Side-chain replacements in an antibody Fv against a clan AA aspartic protease

Target, a clan AA aspartic protease from Candidatus Gottesmanbacteria: MIYLSASHHPHAKVHVKFNNTWSTVDCLIDTGFSSGIALPVKYLSLINERAKWRQSFELADGSLVELDVYKLSIRYADKTKIVSAIFSQGKDALLGVEFLDGYSLFLDLKNYKVSLS

Starting Fv: VH: DVQLQESGPSLVKPSQTLSLTCSVTGDSDGKFQPSWIRKFPGNRLEYMGFVRNDGRTHYNPSLKSRISITRDTSKNQYYLDLNSVTTEDTATYYCANSSLDYWGQGTLVTVSA VL: DIVLTQSPATLSVTPGNSVSLSCRASQSVGFFFHWYQQKSHESPRLLIKYIYVRVSGIPSRFSGSGSGTDFTLSINSVETEDFGMYFCQQDKDLNQTFGGGTKLEIK

The site spans target strands carrying Trp53, Arg54 and the stretch from Ser63 to Asp68, a helix presenting Val41 and Leu44, and loop residues including Asn48, Arg50 and Gln89. At the start, VH lies mainly against the segment from Arg50 to Arg54, while VL covers the helix, Val65 and Leu67. Numbering runs sequentially along each chain. All structures and outcomes here are computed, so experiments might show something different.

Let's talk about VL K92R. It is predicted to improve binding over the starting design. Lys92, in CDR-L3, has no lasting target contact, whereas Arg92 hydrogen-bonds to target Ser63, perhaps helped by its longer reach and broad guanidinium group. Elsewhere, VH Arg56 gains a salt bridge with target Glu66 and VH Ser99 a hydrogen bond to target Asp68, while VH Gln33 loses its backbone bond to target Lys52. This variant becomes the running best.

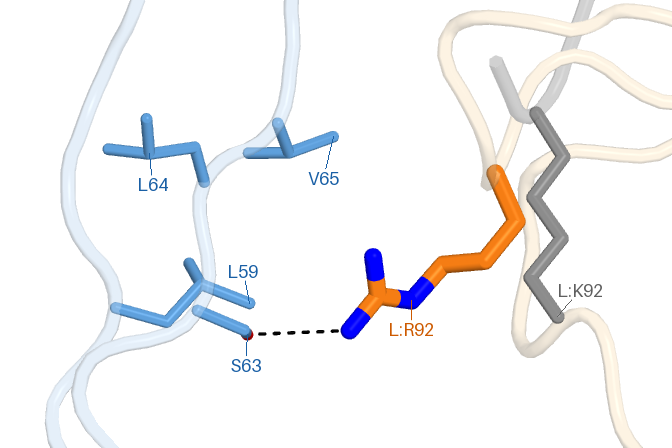
VL K92R near target Leu59, Ser63, Leu64 and Val65, with the old side chain gray, the new one orange and target residues blue. Only one of the repeated predictions is pictured each time, with dashes for its possible hydrogen bonds; some don't hold up in repeat predictions, and the text doesn't count them.

Entry note: the VL R92Y + VL L94M variant is predicted to bind far less tightly than the running best. Before the change, Arg92 bonds to target Ser63 and Leu94 rests against target Glu66. Afterward the Fv cannot be placed reliably on the target, so there are no new contacts to read, and the two effects cannot be separated. Both replacements are dropped.

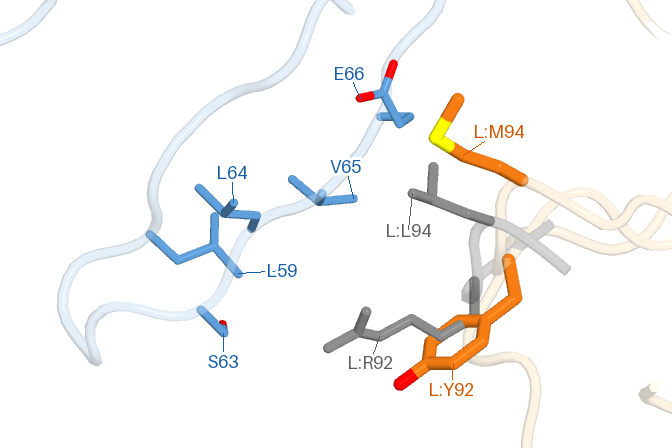
VL R92Y + VL L94M, with target Ser63, Val65 and Glu66.

Carrying VH K31T, the modelled complex appears more stable than the running best. Like the lysine, Thr31 in CDR-H1 lies against target Trp53, and it adds a hydrogen bond to the backbone of target Lys52. A short, neutral hydroxyl side chain plausibly suits this basic stretch better than another positive charge. VL Phe31 also picks up contact with target Phe87. The replacement is carried forward.

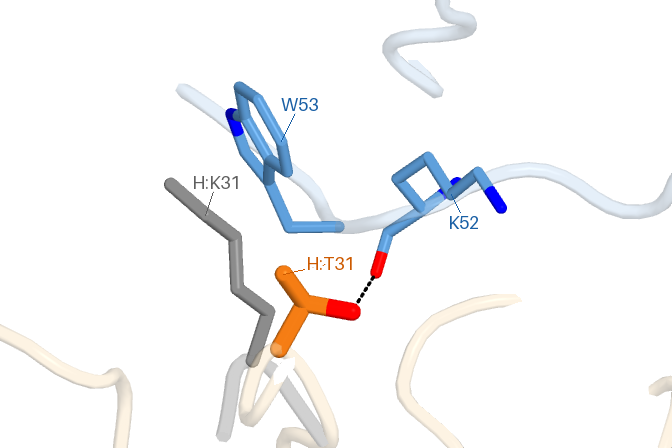
VH K31T beside target Lys52 and Trp53.

Let's talk about VL D91R. It is predicted to hurt binding severely. Asp91 in CDR-L3 forms a salt bridge with target Arg54, and with arginine there, no trustworthy bound arrangement emerges. The likely reason is that reversing the charge turns an attraction into a repulsion. Asp91 stays.

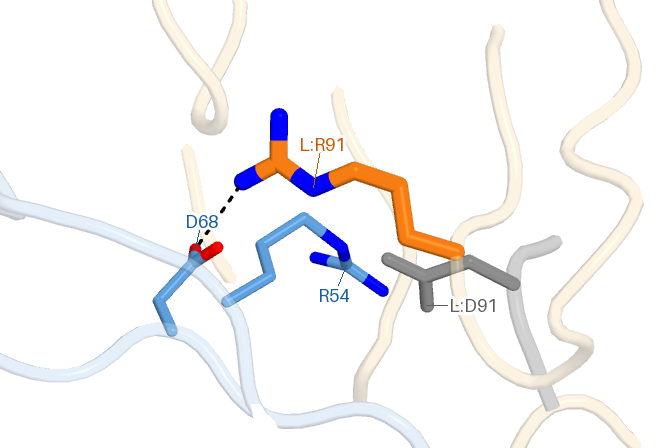
VL D91R with target Arg54 and Asp68.

Entry note: the VL G30Y + VL Y50T variant is expected to bind much more weakly than the running best. Gly30 only grazes target Gln89, but Tyr50 covers target Val41 and Leu44 and hydrogen-bonds to target Asp68. The variant's placement is too uncertain to interpret. Threonine may be too short to do the tyrosine's work, or a ring may not fit in place of glycine. Neither is kept.

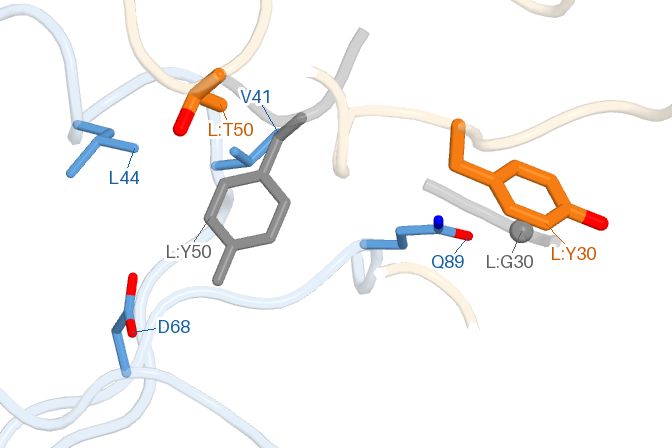
VL G30Y + VL Y50T among target Val41, Leu44, Asp68 and Gln89.

Carrying VL R92L, the computed complex appears far less stable than the running best. Leucine's side chain cannot supply the hydrogen bond that Arg92 gives target Ser63, and it puts a branched hydrocarbon where a charge was. Either could contribute, but the variant yields no dependable structure to check. Arg92 remains.

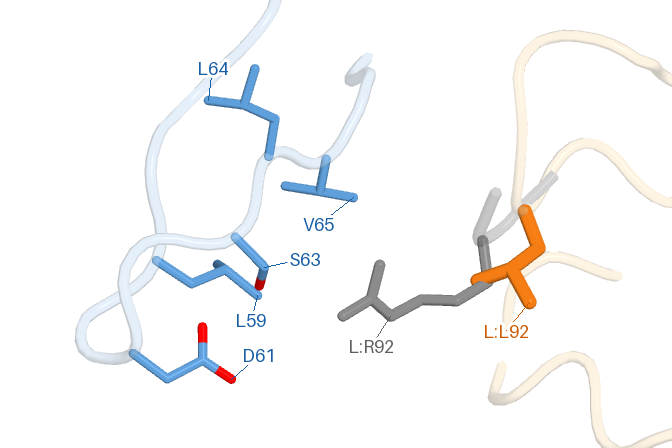
VL R92L near target Leu59, Asp61, Ser63 and Val65.

Let's talk about VL F31H. It sharply weakens predicted binding. Phe31 in CDR-L1 nestles among target Val41, Phe87, Ser88 and Gln89. Histidine keeps Ser88 and Gln89, even hydrogen-bonding to the latter, but lets go of Val41 and Phe87. This suggests that the hydrophobic side of the patch is worth more than an added polar bond. The phenylalanine is retained.

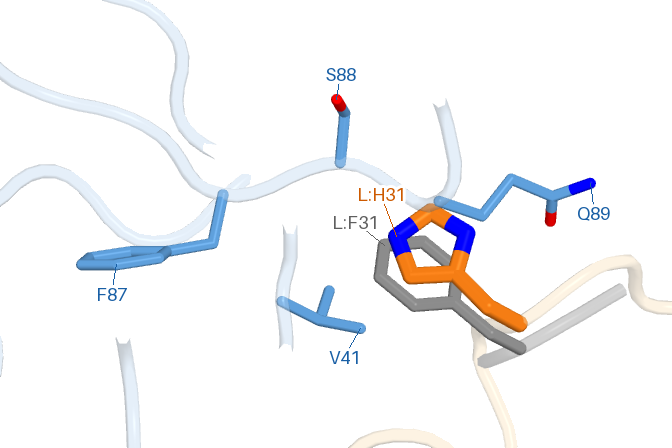
VL F31H with target Val41, Phe87, Ser88 and Gln89.

Entry note: the VH R52Y variant is predicted to bind less tightly than the running best. In CDR-H2, the salt bridge from Arg52 to target Glu66 becomes a hydrogen bond from a neutral tyrosine. VH Arg56 loses its bridge to the same glutamate, and VH Thr31 its bond to the target backbone. Glu66 seems to prefer a positive partner here, and the variant is set aside.

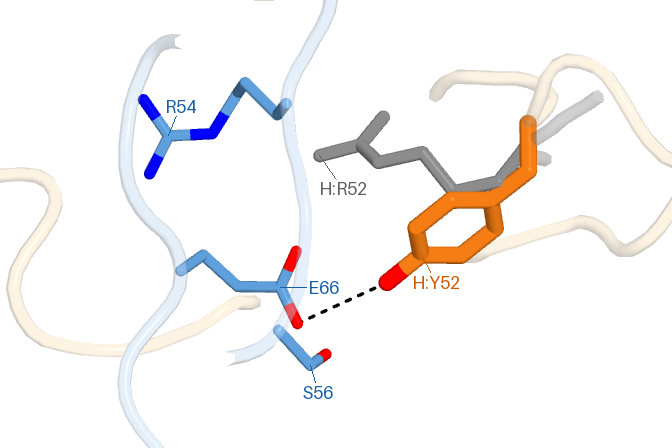
VH R52Y alongside target Arg54, Ser56 and Glu66.

Carrying VH F50L, the modelled complex appears much less stable than the running best. Phe50 in CDR-H2 presses against target Glu66, while the smaller leucine makes no consistent target contact. The links from VH Thr31, VH Arg56 and VL Arg92 to target Lys52, Glu66 and Ser63, respectively, also go, although VL Asp91 engages target Arg54 more closely. The ring may support the seating of the surrounding loops. Leucine is not adopted.

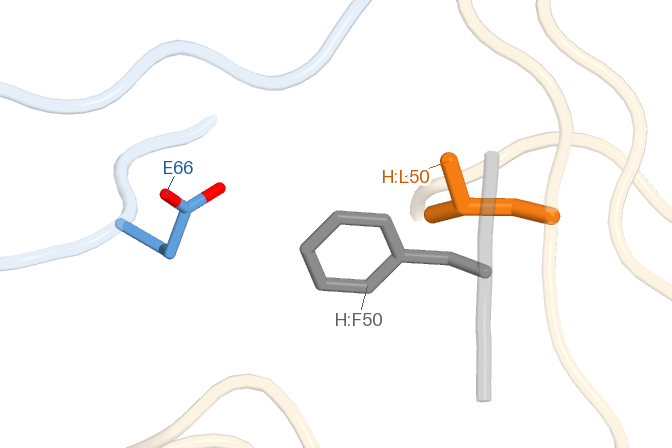
VH F50L next to target Glu66.

Let's talk about VL V53T. It is predicted to hurt binding. Valine and threonine at this CDR-L2 position both sit against target Leu44 and Ser45, so the contacts do not explain the loss. One possibility is the cost of partly burying a hydroxyl where a methyl group was. Val53 stays.

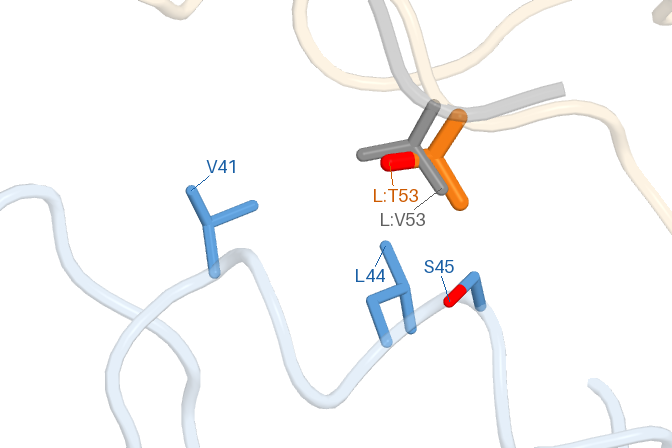
VL V53T with target Val41, Leu44 and Ser45.

Entry note: the VH R56N + VH D101Q variant has weaker computed binding than the running best. Arg56 and Asp101 form salt bridges with target Glu66 and Arg50, respectively. Asn56 finds no regular partner, while Gln101 stays against Arg50 and hydrogen-bonds with target Arg50, Ala51 and Asp68. VH Thr31 loses its bond to target Lys52. The neutral bonds apparently fail to repay these losses, though neither replacement can be blamed individually. Both are discarded.

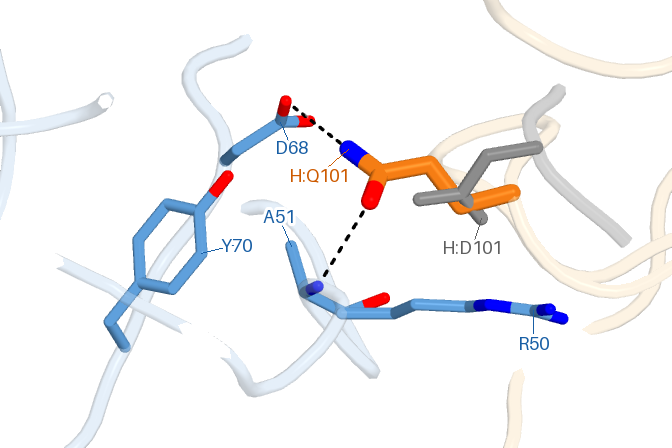
VH D101Q near target Arg50, Ala51, Asp68 and Tyr70.

Carrying VH F50W + VL S56H, the predicted complex appears more stable than the running best. VL His56 preserves the serine's hydrogen bond to target Asn48 and adds packing against it. VH Trp50 remains aromatic but only brushes target Glu66, where phenylalanine made fuller contact. VL Lys49 gains a hydrogen bond to target Tyr70, and VH Arg56 loses its Glu66 bridge. The histidine offers the more visible explanation, but the credit belongs to the pair, and both enter the running best.

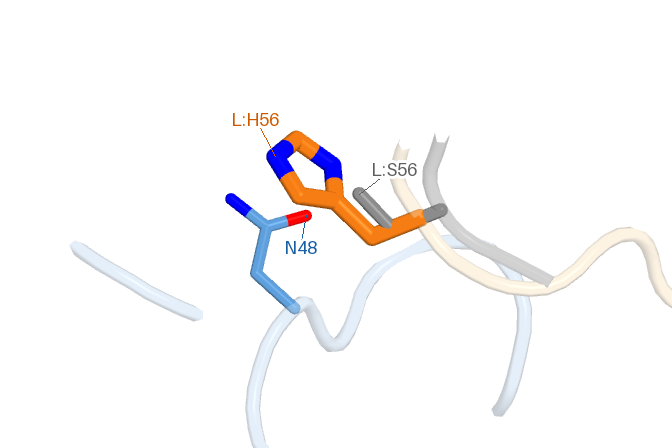
VL S56H beside target Asn48.

Let's talk about VL F31L + VL Y50I. Together they lower predicted binding. Leu31 holds on to target Val41 and Gln89 but misses Phe87 and Ser88. Ile50 still covers target Val41 and Leu44 but lacks the tyrosine's hydrogen bond to target Asp68, which also loses its salt bridge with VL Lys49. Hydrophobicity alone seems a poor substitute for the reach and chemistry of these rings. The running best is unchanged.

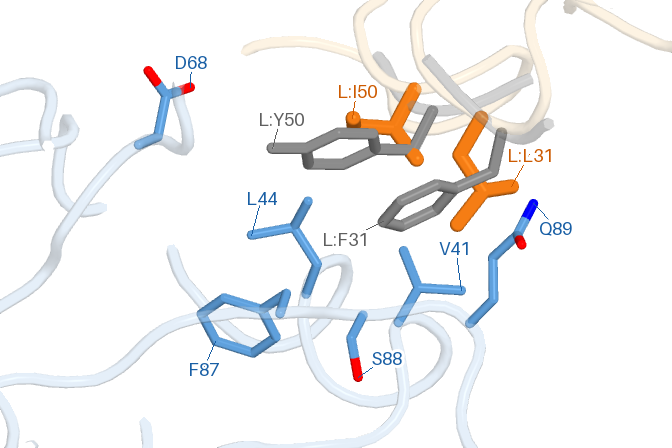
VL F31L + VL Y50I among target Val41, Leu44, Asp68, Phe87, Ser88 and Gln89.

Entry note: the VL F32V variant is expected to bind less tightly than the running best. Phe32 in CDR-L1 spans target Val65 and Leu67, whereas valine scarcely reaches Leu67. The VL Lys49 bridge to target Asp68 and the VL Arg92 bond to target Ser63 disappear too. Valine is probably too short for this hydrophobic patch, and it is not kept.

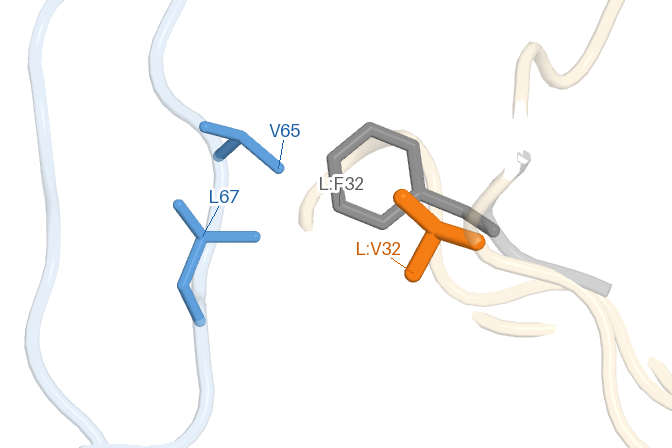
VL F32V with target Val65 and Leu67.

Carrying VH Y102L + VL F32L, the modelled complex appears more stable than the running best. VL Leu32 gives up target Val65 but, unlike valine, stays well packed against Leu67. VH Leu102 only skims target Arg50, on which the tyrosine rested. VL Lys49 gains contact with target Leu44, while VH Asp101 loses a backbone bond to Arg50 and VH Arg52 nears the like-charged target Arg54. These contacts do not readily account for the gain. Both replacements are carried forward.

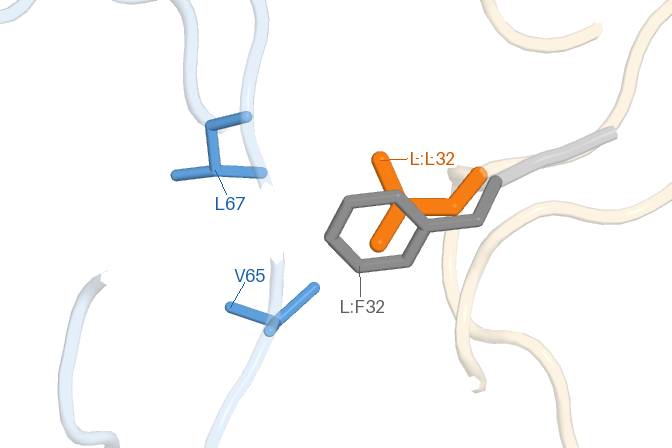
VL F32L with target Val65 and Leu67.

Let's talk about VH S99G + VH D101W. Predicted binding is about unchanged. In CDR-H3, Gly99 forfeits the serine's hydrogen bond to target Asp68. Trp101 loses the salt bridge to target Arg50 but lies against Arg50 and Ala51 and bonds to the Ala51 backbone. With other contacts shifting in both directions, the new interactions seem to offset the lost ones. The running best stands.

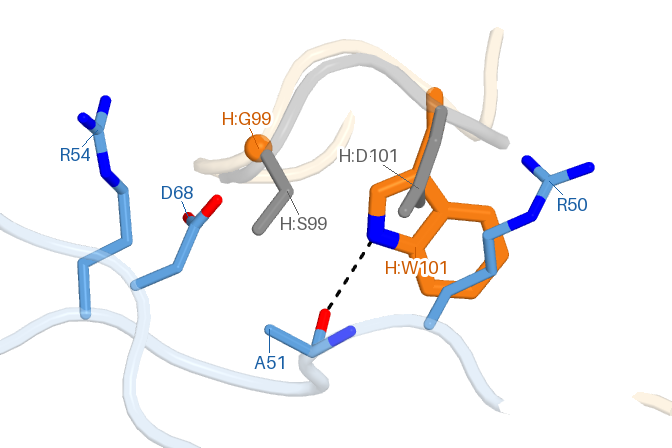
VH S99G + VH D101W near target Arg50, Ala51, Arg54 and Asp68.

Entry note: the VH L102Q + VL R92A variant is predicted to bind about as tightly as the running best. Ala92 loses the bond to target Ser63 and just grazes target Val65. Gln102 meets target Arg50 more fully than leucine does, and VH Asp1 gains a salt bridge to that arginine, while VL Tyr50 loses its bond to target Asp68. Gains around Arg50 may mask a cost at VL 92, or a small residue may be tolerated where leucine is not. Neither replacement is adopted.

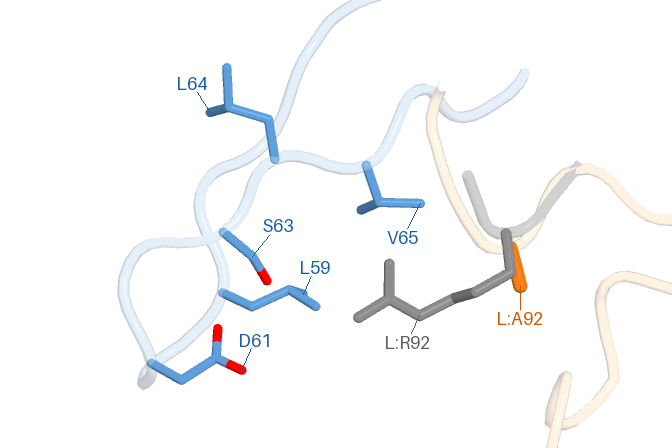
VL R92A near target Leu59, Asp61, Ser63 and Val65.

The best design overall carries VH K31T + F50W + Y102L and VL F32L + S56H + K92R. It is predicted to bind far better than the start, and its interface is modelled with confidence.

Final Fv: VH: DVQLQESGPSLVKPSQTLSLTCSVTGDSDGTFQPSWIRKFPGNRLEYMGWVRNDGRTHYNPSLKSRISITRDTSKNQYYLDLNSVTTEDTATYYCANSSLDLWGQGTLVTVSA VL: DIVLTQSPATLSVTPGNSVSLSCRASQSVGFLFHWYQQKSHESPRLLIKYIYVRVHGIPSRFSGSGSGTDFTLSINSVETEDFGMYFCQQDRDLNQTFGGGTKLEIK

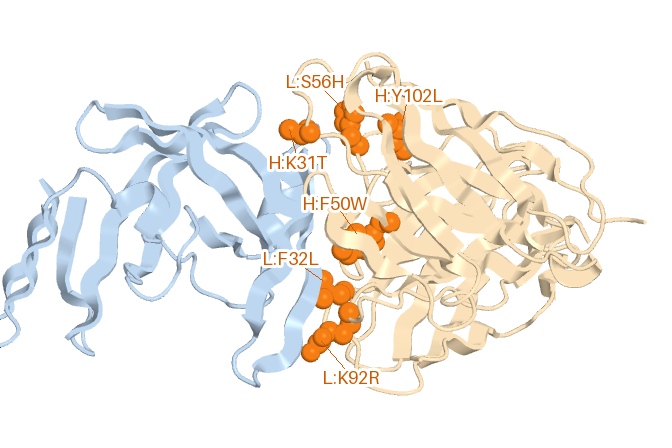
The whole final complex, with the target pale blue, the binder pale orange and side chains that differ from the start as orange spheres.

The predictions favor a binder that covers this target's hydrophobic patches with VL: Phe31 against target Val41 and Phe87, Tyr50 across the helix with a hydrogen bond to target Asp68, and nonpolar Val53 beside target Leu44. VL 32 needs enough length to reach target Leu67, as phenylalanine and leucine do. VH 50 does best with an aromatic ring near target Glu66.

They also favor matched charges, with VL Asp91 facing target Arg54, VH Arg52 facing target Glu66 and, though never varied, VL Lys49 facing target Asp68. Around these sit hydrogen-bonding side chains: VH Thr31 for the target Lys52 backbone, VL Arg92 for target Ser63 and VL His56, tested only in a pair, for target Asn48. The VH positions near target Arg50 appear more forgiving. The changes to avoid are reversing the charge at VL 91, removing it at VH 52, adding polarity at VL 31 or VL 53, and placing valine at VL 32 or leucine at VH 50 or VL 92.